# Side Chain by Side Chain: A Minibinder for 5'-Deoxynucleotidase

Our target is a 5'-deoxynucleotidase from Pseudomonadota.

Target sequence: MSISDDRLDRIVTFLQSAEALKDTLRSGHTGQGRPESVAEHSWRLTLLAFLLEDDLGGIDVKRLMALCLIHDLGEAISGDVPATHQAPDDGREARERADFATLCAALPEDLRARMAEFWDEYAGAATPEARMAKGLDKIETILQHAAGRNPEDFDYAFNLDYGRARTSGDPLLEALRARADAATRARMQRD

Starting binder: SNLTDEELAEELKRRTMEAAAAGDLPATGRYASMLLEVAARIFAAIREKPGTGRAYQRYDLMRN

This is the structural model for those sequences.
């Protein structure tokens, strides 16, 4: 094994910081009622991308999976300041980028640069892989909300419009969205 | 003693990046850990505010 001690130490230090994503909670709930973590969302999103490997056409699935895996890493820091920054166009994108960079600060330079490249690709939404990642992200979220044991005031109707632009224009995403919307409507009838 | 949690988080971000630029990995890890604890505290306070359940759902979804 030729990997240096310094490189290993830096990767482990990053992993210890990234552990916080397991405790970073989202608005959705699991089927047993526990609030979903960002780590769990990112895992199931990446699993969805993996399962679609043969159905994505010319999309680079390995790149797609990397985008899915890392897209929410900054949430450990920035996902919890909504009430203090509710002004329109309040620099949120720049803040999220800086928080991501802070979380990655321990990594070796080459890995830090690679992580930043993926973050910027996802945020820019300009590549087929990034657009697919954003669409699948909305699908996974809607499906999770439909499956979860959520609080009584959970707004299922909001999800029928949520992320629509990200799931339009691609036949696979539209087919997945139709299934996610059907699941949402079923929850609205029971509530 | 006079810093809000938001101000403390900003200071810890700065210290994390300074330690990283200096090549001080133990300090980088220490400051990042402290930052994540403060961030968790801020987030918990937001979730516990009365009347923020539906607003939090909308904020969370609009961020992603």
């Amino acid at each position: 094994m030729s990997i240096s001690d310094d490189r290993l130490d830096r990767i482990v230090t990053f992993l210890q910081s990234a552990e916080a994503l397991k405790d970073t909670l989202r608005s959705g709930h699991t089927g047993q009622g526990r609030p979903e973590s960002v780590a769990e969302h990112s895992w199931r999103l990446t699993l969805l991308a993996f399962l679609l490997e043969d159905d994505l056409g010319g999309i680079d699935v390995k790149r797609l999976m990397a985008l899915c895996l890392i897209h929410d890493l900054g949430e450990a820091i920035s996902g919890d300041v909504p009430a203090t920054h509710q002004a329109p166009d309040d620099g949120r994108e720049a803040r999220e980028r800086a928080d991501f960079a802070t979380l990655c600060a321990a990594l070796p330079e080459d890995l830090r640069a690679r992580m930043a490249e993926f973050w910027d690709e996802y945020a820019g939404a300009a590549t087929p892989e990034a657009r697919m990642a954003k669409g699948l992200d909305k699908i996974e979220t809607i499906l999770q909300h439909a499956a979860g044991r959520n609080p009584e005031d959970f707004d299922y109707a909001f999800n029928l419009d949520y992320g629509r632009a990200r799931t339009s224009g691609d036949p696979l995403l539209e087919a997945l969205r139709a299934r996610a919307d059907a699941a949402t409507r079923a929850r609205m009838q029971r509530d | 003693s006079n810093l809000t949690d938001e101000e403390l988080a900003e200071e810890l971000k700065r210290r994390t990046m300074e330690a990283a630029a200096a090549g001080d990995l133990p300090a980088t890890g220490r400051y990042a850990s402290m930052l994540l604890e403060v961030a968790a505290r801020i987030f918990a306070a937001i979730r516990e505010k009365p009347g923020t359940g539906r607003a939090y759902q909308r904020y969370d979804l609009m961020r992603n």

None of these binders has been made or tested, so every structure and binding effect is a prediction.

## 1. Ile42His, Asp60Gln and Asn64Leu

Binder Ile42 rests against target Asp80, Asp60 meets target Arg26 and hydrogen-bonds to Ser27, and Asn64 grazes the target. Could Ile42His, Asp60Gln and Asn64Leu boost binding?

No, they likely reduce it sharply. His42 shifts to target Val81 and Pro82, Leu64 stays peripheral, and Gln60 loses the hydrogen bonds. That loss may matter, though we cannot separate the mutations.

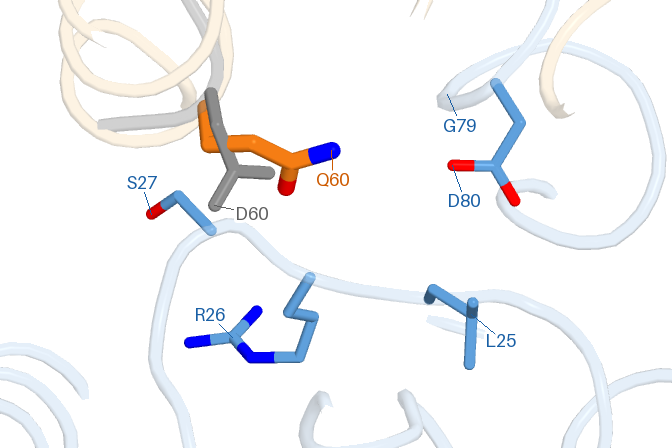
Asp60Gln, with the old side chain gray, the new one orange, and target residues including Arg26 and Ser27 blue. Each close-up shows one of several predicted models, with close polar atoms joined by dashes; only those that persist from model to model count as bonds in the text.

## 2. Thr28Trp

Thr28, on the binder's second helix, lies against target Ala105 and Ala106. Is binding preserved in the Thr28Trp candidate?

No, predicted binding falls steeply, and the binder cannot be placed reliably. The large indole ring probably lacks room against this target helix.

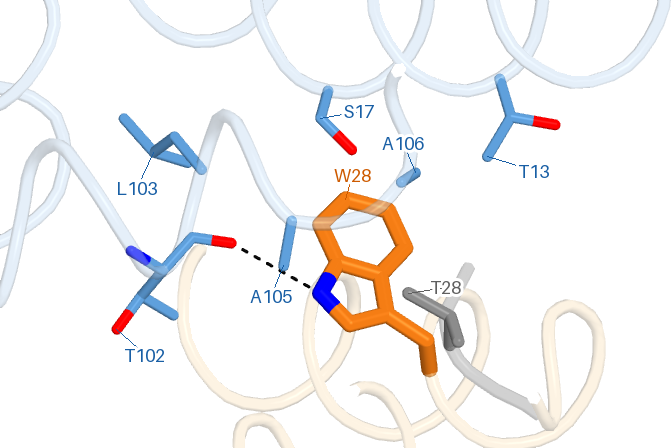
Thr28Trp beside target Thr13, Ala105 and Ala106.

## 3. Leu25Gln, Leu36Glu and Tyr56Trp

Binder Leu25 touches target Asp9, Arg10, Thr13 and Ala106, while Leu36 nestles among target Ser17, Ala20, Ala76 and Leu103. Binder Tyr56 follows the target's Leu25–Ser27 loop. Do Leu25Gln, Leu36Glu and Tyr56Trp compromise recognition?

Yes, modelled recognition suffers badly, leaving no dependable arrangement. Burying a charge at position 36 is a plausible, unproven cause.

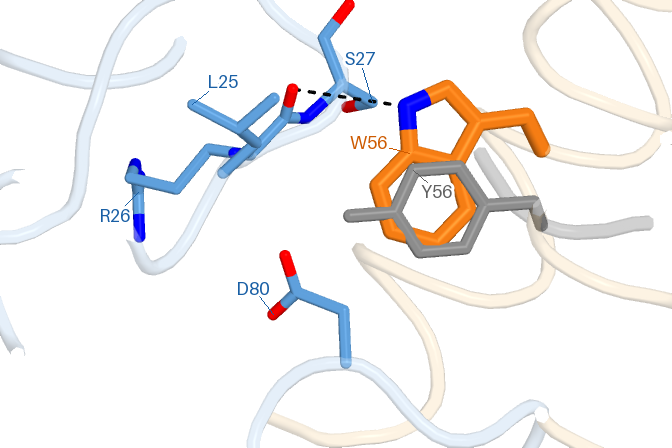
Tyr56Trp near target Leu25, Arg26 and Ser27.

## 4. Lys13Tyr, Ile46Leu and Tyr56Arg

Binder Lys13 forms a salt bridge with target Asp99, Ile46 contacts target Val81 and Pro82, and Tyr56 lies by target Arg26. Could Lys13Tyr, Ile46Leu and Tyr56Arg strengthen binding?

No, they likely weaken it greatly, and the binder's position becomes uncertain. Removing the salt bridge and bringing like charges together could each contribute.

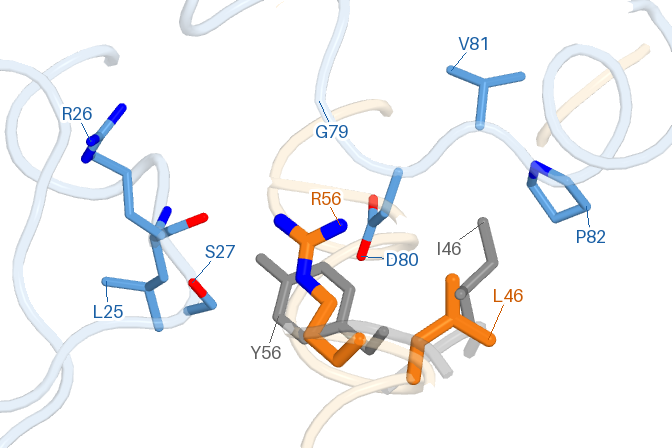
Tyr56Arg and Ile46Leu with target Arg26, Val81 and Pro82.

## 5. Leu25Glu, Ala39Ser and Leu61Ile

Binder Leu25 covers the patch around target Thr13, and Ala39 brushes target Ile77. Binder Leu61 sits against target Thr141, His145, Phe158 and Tyr162. Is binding preserved with Leu25Glu, Ala39Ser and Leu61Ile?

No, it is predicted to be much reduced. Ser39 contacts target Ile77, and Glu25 hydrogen-bonds to target Thr13 but leaves Asp9 and Ala106. Ile61 loses target Thr141. The new bond apparently cannot repay the lost packing.

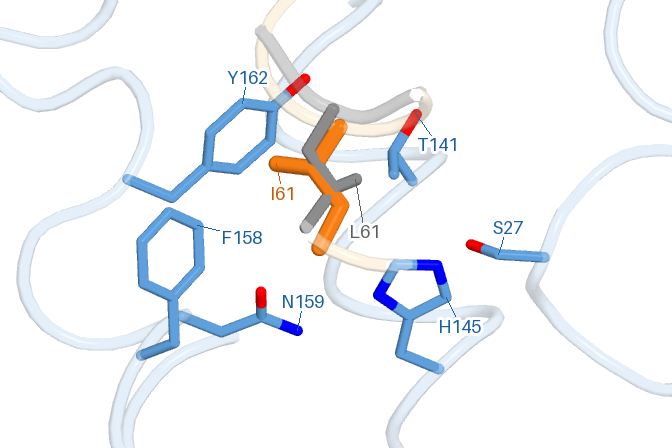
Leu61Ile among target Thr141, His145, Phe158 and Tyr162.

## 6. Phe43Lys

Phe43, on the binder's second helix, leans on target Gly79 and Asp80. Does Phe43Lys compromise recognition?

No, predicted recognition improves, and this candidate becomes the parent sequence. Lys43 touches target Thr24 and Gly79 and hydrogen-bonds to the backbone of Glu75 and Ala76. Carbonyls near the end of a helix often lack partners, so lysine's ammonium group probably satisfies them as a phenyl ring cannot.

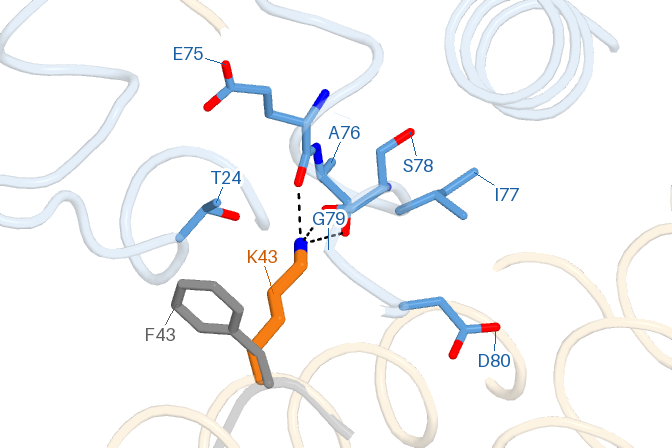
Phe43Lys with target Thr24, Glu75, Ala76 and Gly79.

## 7. Leu35Glu

Binder Leu35 presses against target Ile77. Could Leu35Glu boost binding?

No, it likely causes a severe loss, with no reliable complex emerging. A carboxylate presumably pays heavily for shedding water beside a hydrophobic side chain.

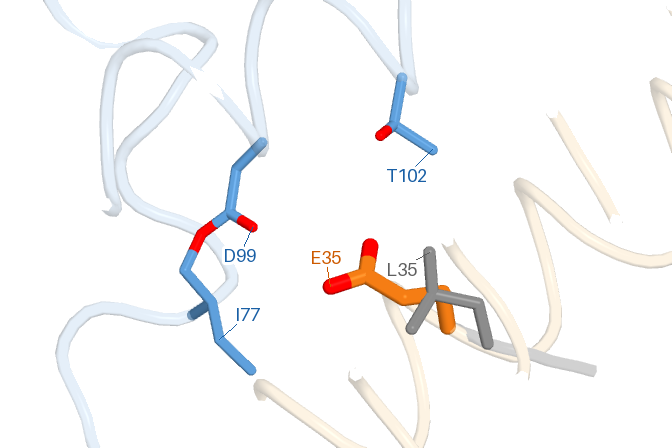
Leu35Glu near target Ile77, Asp99 and Thr102.

## 8. Met62Leu

Met62, on the binder's third helix, has no consistent target contact. Is binding preserved with Met62Leu?

Yes, predicted binding is essentially unchanged. Leu62 only skims target Phe158 and Tyr162, probably too lightly to matter. The parent sequence keeps methionine.

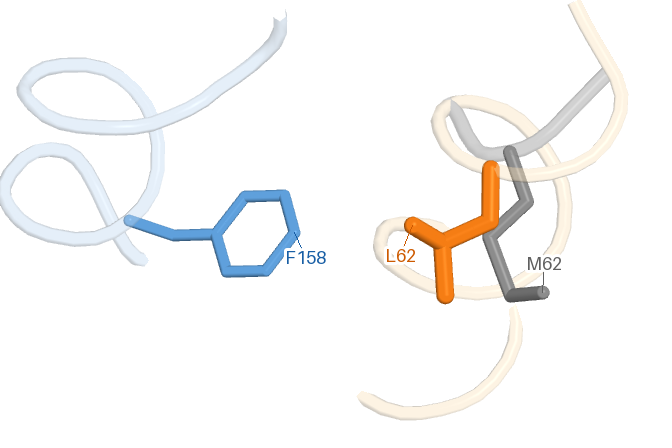
Met62Leu beside target Phe158.

## 9. Glu6Pro, Arg58Met and Asp60Glu

Binder Glu6 touches target Asp80, Arg58 pairs with target Asp155 and contacts Phe158, and Asp60 hydrogen-bonds to target Ser27. Do Glu6Pro, Arg58Met and Asp60Glu compromise recognition?

No, modelled recognition improves, and all three enter the parent sequence. Pro6 has no lasting contact, while Met58 gives up the salt bridge and lies against target Thr84 and Phe158. Glu60 keeps target Ser27, adding hydrogen bonds to His145 and, through its own backbone, Lys138. Binder Gln57 also gains target Phe158 and Asn159. Glutamate's longer reach may help, but no mutation can take sole credit.

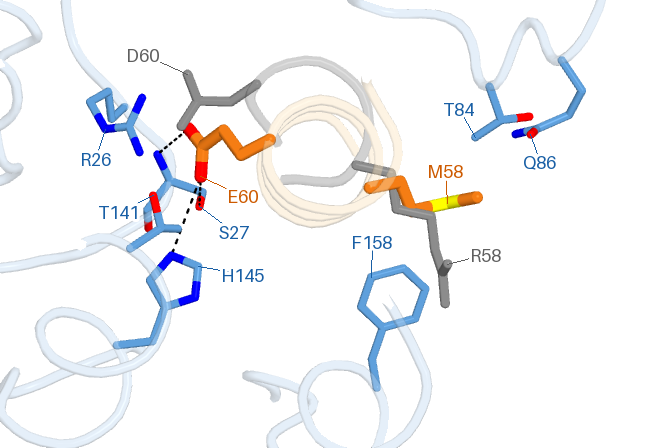
Asp60Glu and Arg58Met near target Ser27, Thr84, His145 and Phe158, with the old binder laid onto the new pose.

## 10. Glu60Trp

Binder Glu60 now links target Arg26, Ser27, Lys138 and His145. Could Glu60Trp tighten binding?

No, it likely weakens it drastically. Trp60 finds no stable partner, and binder Gln57 loses target Phe158 and Asn159. This polar site seems to suit a carboxylate far better than a bulky ring.

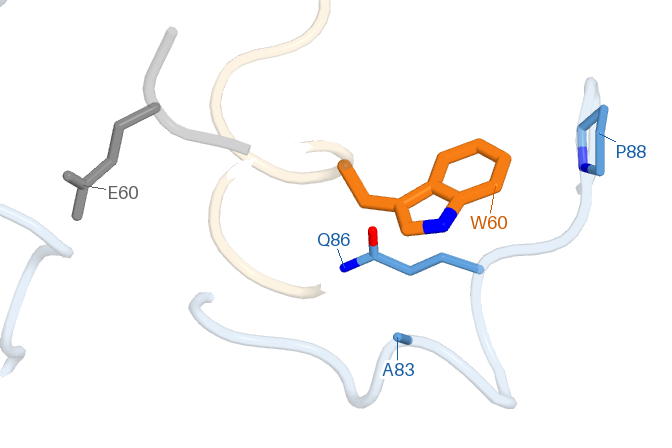
Glu60Trp with target Ala83, Gln86 and Pro88, the old binder overlaid on the new pose.

## 11. Ile46Met, Arg54Ile and Asn64Tyr

Binder Ile46 now only brushes the target's Gly79–Val81 loop. Arg54 forms a salt bridge with target Asp155, and Asn64 hydrogen-bonds to target Lys134 and Arg166. Is binding preserved with Ile46Met, Arg54Ile and Asn64Tyr?

No, it is predicted to decline. Met46 meets target Val81 and Ile54 meets target Asp153, but the salt bridge and terminal hydrogen bonds vanish. The added packing appears to be a poor trade.

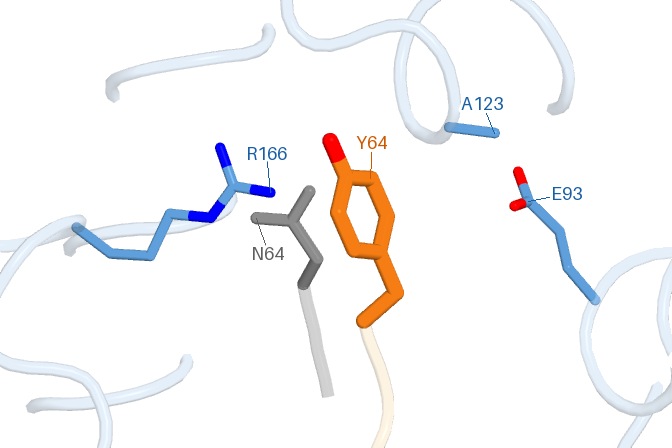
Asn64Tyr with target Glu93, Ala123 and Arg166.

## 12. Met17Arg, Ala39Asp and Arg63Asn

Binder Met17 contacts target Thr102, and Ala39 contacts target Ile77. Binder Arg63 forms salt bridges with target Asp72, Glu75 and Asp137, though Arg26 and Lys138 put like charges nearby. Do Met17Arg, Ala39Asp and Arg63Asn compromise recognition?

Yes, computed recognition drops severely, with no trustworthy placement. Abandoning the acidic cluster or charging the packing positions could explain it.

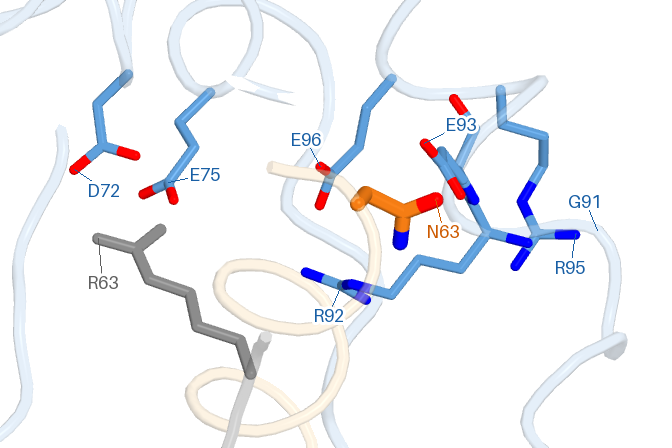
Arg63Asn near target Asp72, Glu75 and Glu96, with the candidate laid onto the earlier pose.

## 13. Leu25Tyr, Tyr59Phe and Glu60Asn

Binder Leu25 still covers target Thr13 and its neighbours. Tyr59 hydrogen-bonds to target Glu75 and Glu96, and Glu60 to target Ser27 and His145. Could Leu25Tyr, Tyr59Phe and Glu60Asn boost binding?

No, it likely falls a long way. Tyr25 bonds to target Arg10 but loses Asp9 and Thr13. Phe59 keeps target Val81 and Arg92 but lacks the hydroxyl for the glutamates, and Asn60 makes only glancing contact. The lost hydrogen bonds probably contribute.

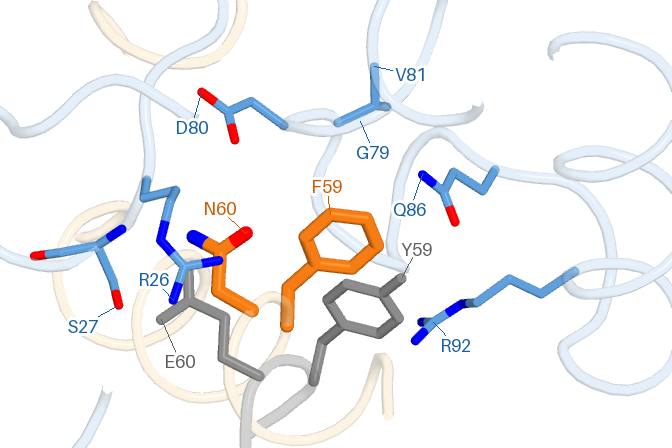
Tyr59Phe and Glu60Asn among target Arg26, Ser27, Val81 and Arg92.

## 14. Arg54Lys, Gln57Tyr and Asn64Gln

Binder Arg54 pairs with target Asp155, whose backbone hydrogen-bonds to binder Gln57, while Asn64 holds target Lys134 and Arg166. Is binding preserved with Arg54Lys, Gln57Tyr and Asn64Gln?

No, we expect weaker binding. Lys54 disengages, Gln64 loses the terminal hydrogen bonds, and Tyr57 keeps target Asn159 but loses the backbone bond. Even conservative swaps seem able to upset polar geometry.

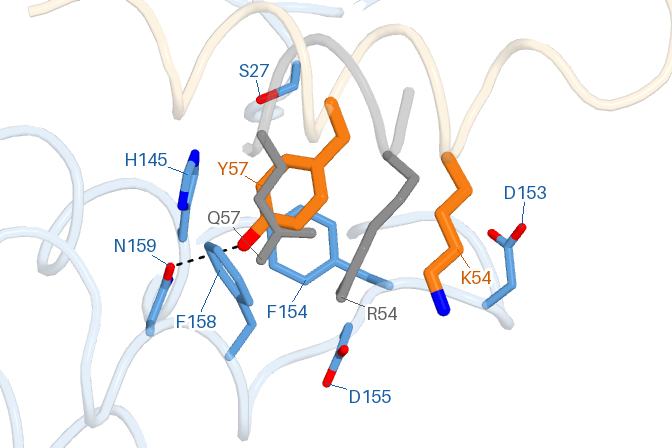
Gln57Tyr and Arg54Lys near target Phe154, Asp155 and Asn159.

## 15. Leu61Phe

Binder Leu61 now fits among target Ile142, Phe158, Asn159 and Tyr162. Does Leu61Phe compromise recognition?

Yes, predicted recognition weakens. Phe61 holds no persistent contact, and binder Tyr59 loses its bond to target Glu96. The rigid ring probably fits this pocket poorly, despite being hydrophobic.

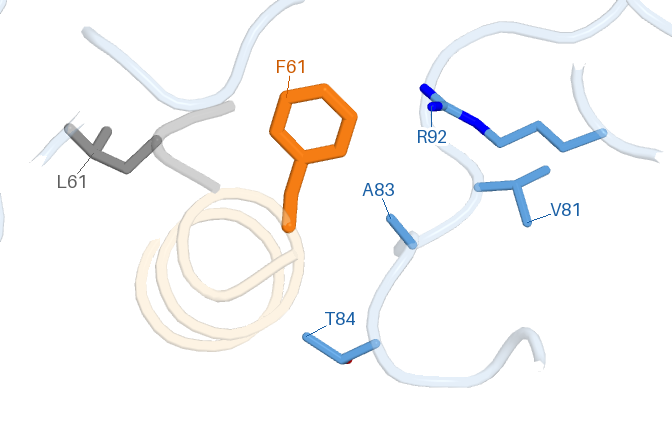
Leu61Phe with target Val81, Ala83, Thr84 and Arg92, the old binder overlaid on the new pose.

## What the target wants

The best design is candidate 9, carrying Glu6Pro, Phe43Lys, Arg58Met and Asp60Glu. Its interface is confidently modelled, and it is predicted to bind far better than the starting binder.

Final sequence: SNLTDPELAEELKRRTMEAAAAGDLPATGRYASMLLEVAARIKAAIREKPGTGRAYQMYELMRN

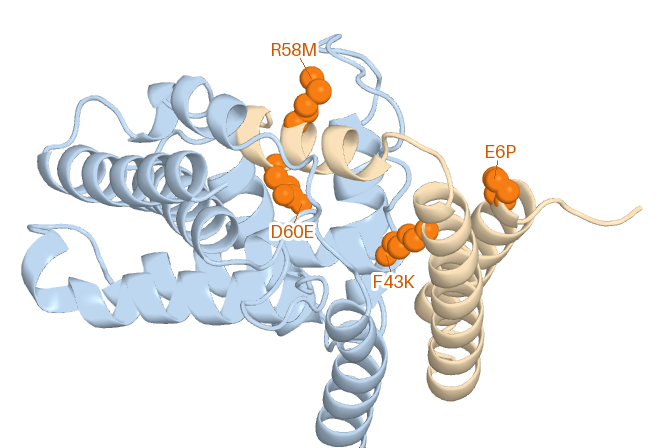
The final complex, with the target pale blue, the binder pale orange and the mutated side chains as orange spheres.

Along the binder's second helix, the predictions favor leucines at 25, 35 and 36 and small residues at 28 and 39, with only 28 and 35 tested alone. At 43, they favor lysine reaching the target's backbone carbonyls.

Toward the binder's C-terminus, they favor a carboxylate at 60, beside target Ser27, and leucine at 61, against target Phe158 and Tyr162. Combined mutations give more tentative support to a polar network: binder Arg54 and Gln57 around target Asp155, binder Tyr59 and Arg63 at the acidic cluster, and binder Asn64 at target Arg166.

They disfavor charge on the hydrophobic face, aromatic bulk at 28, 60 or 61, and swaps that break up that polar network.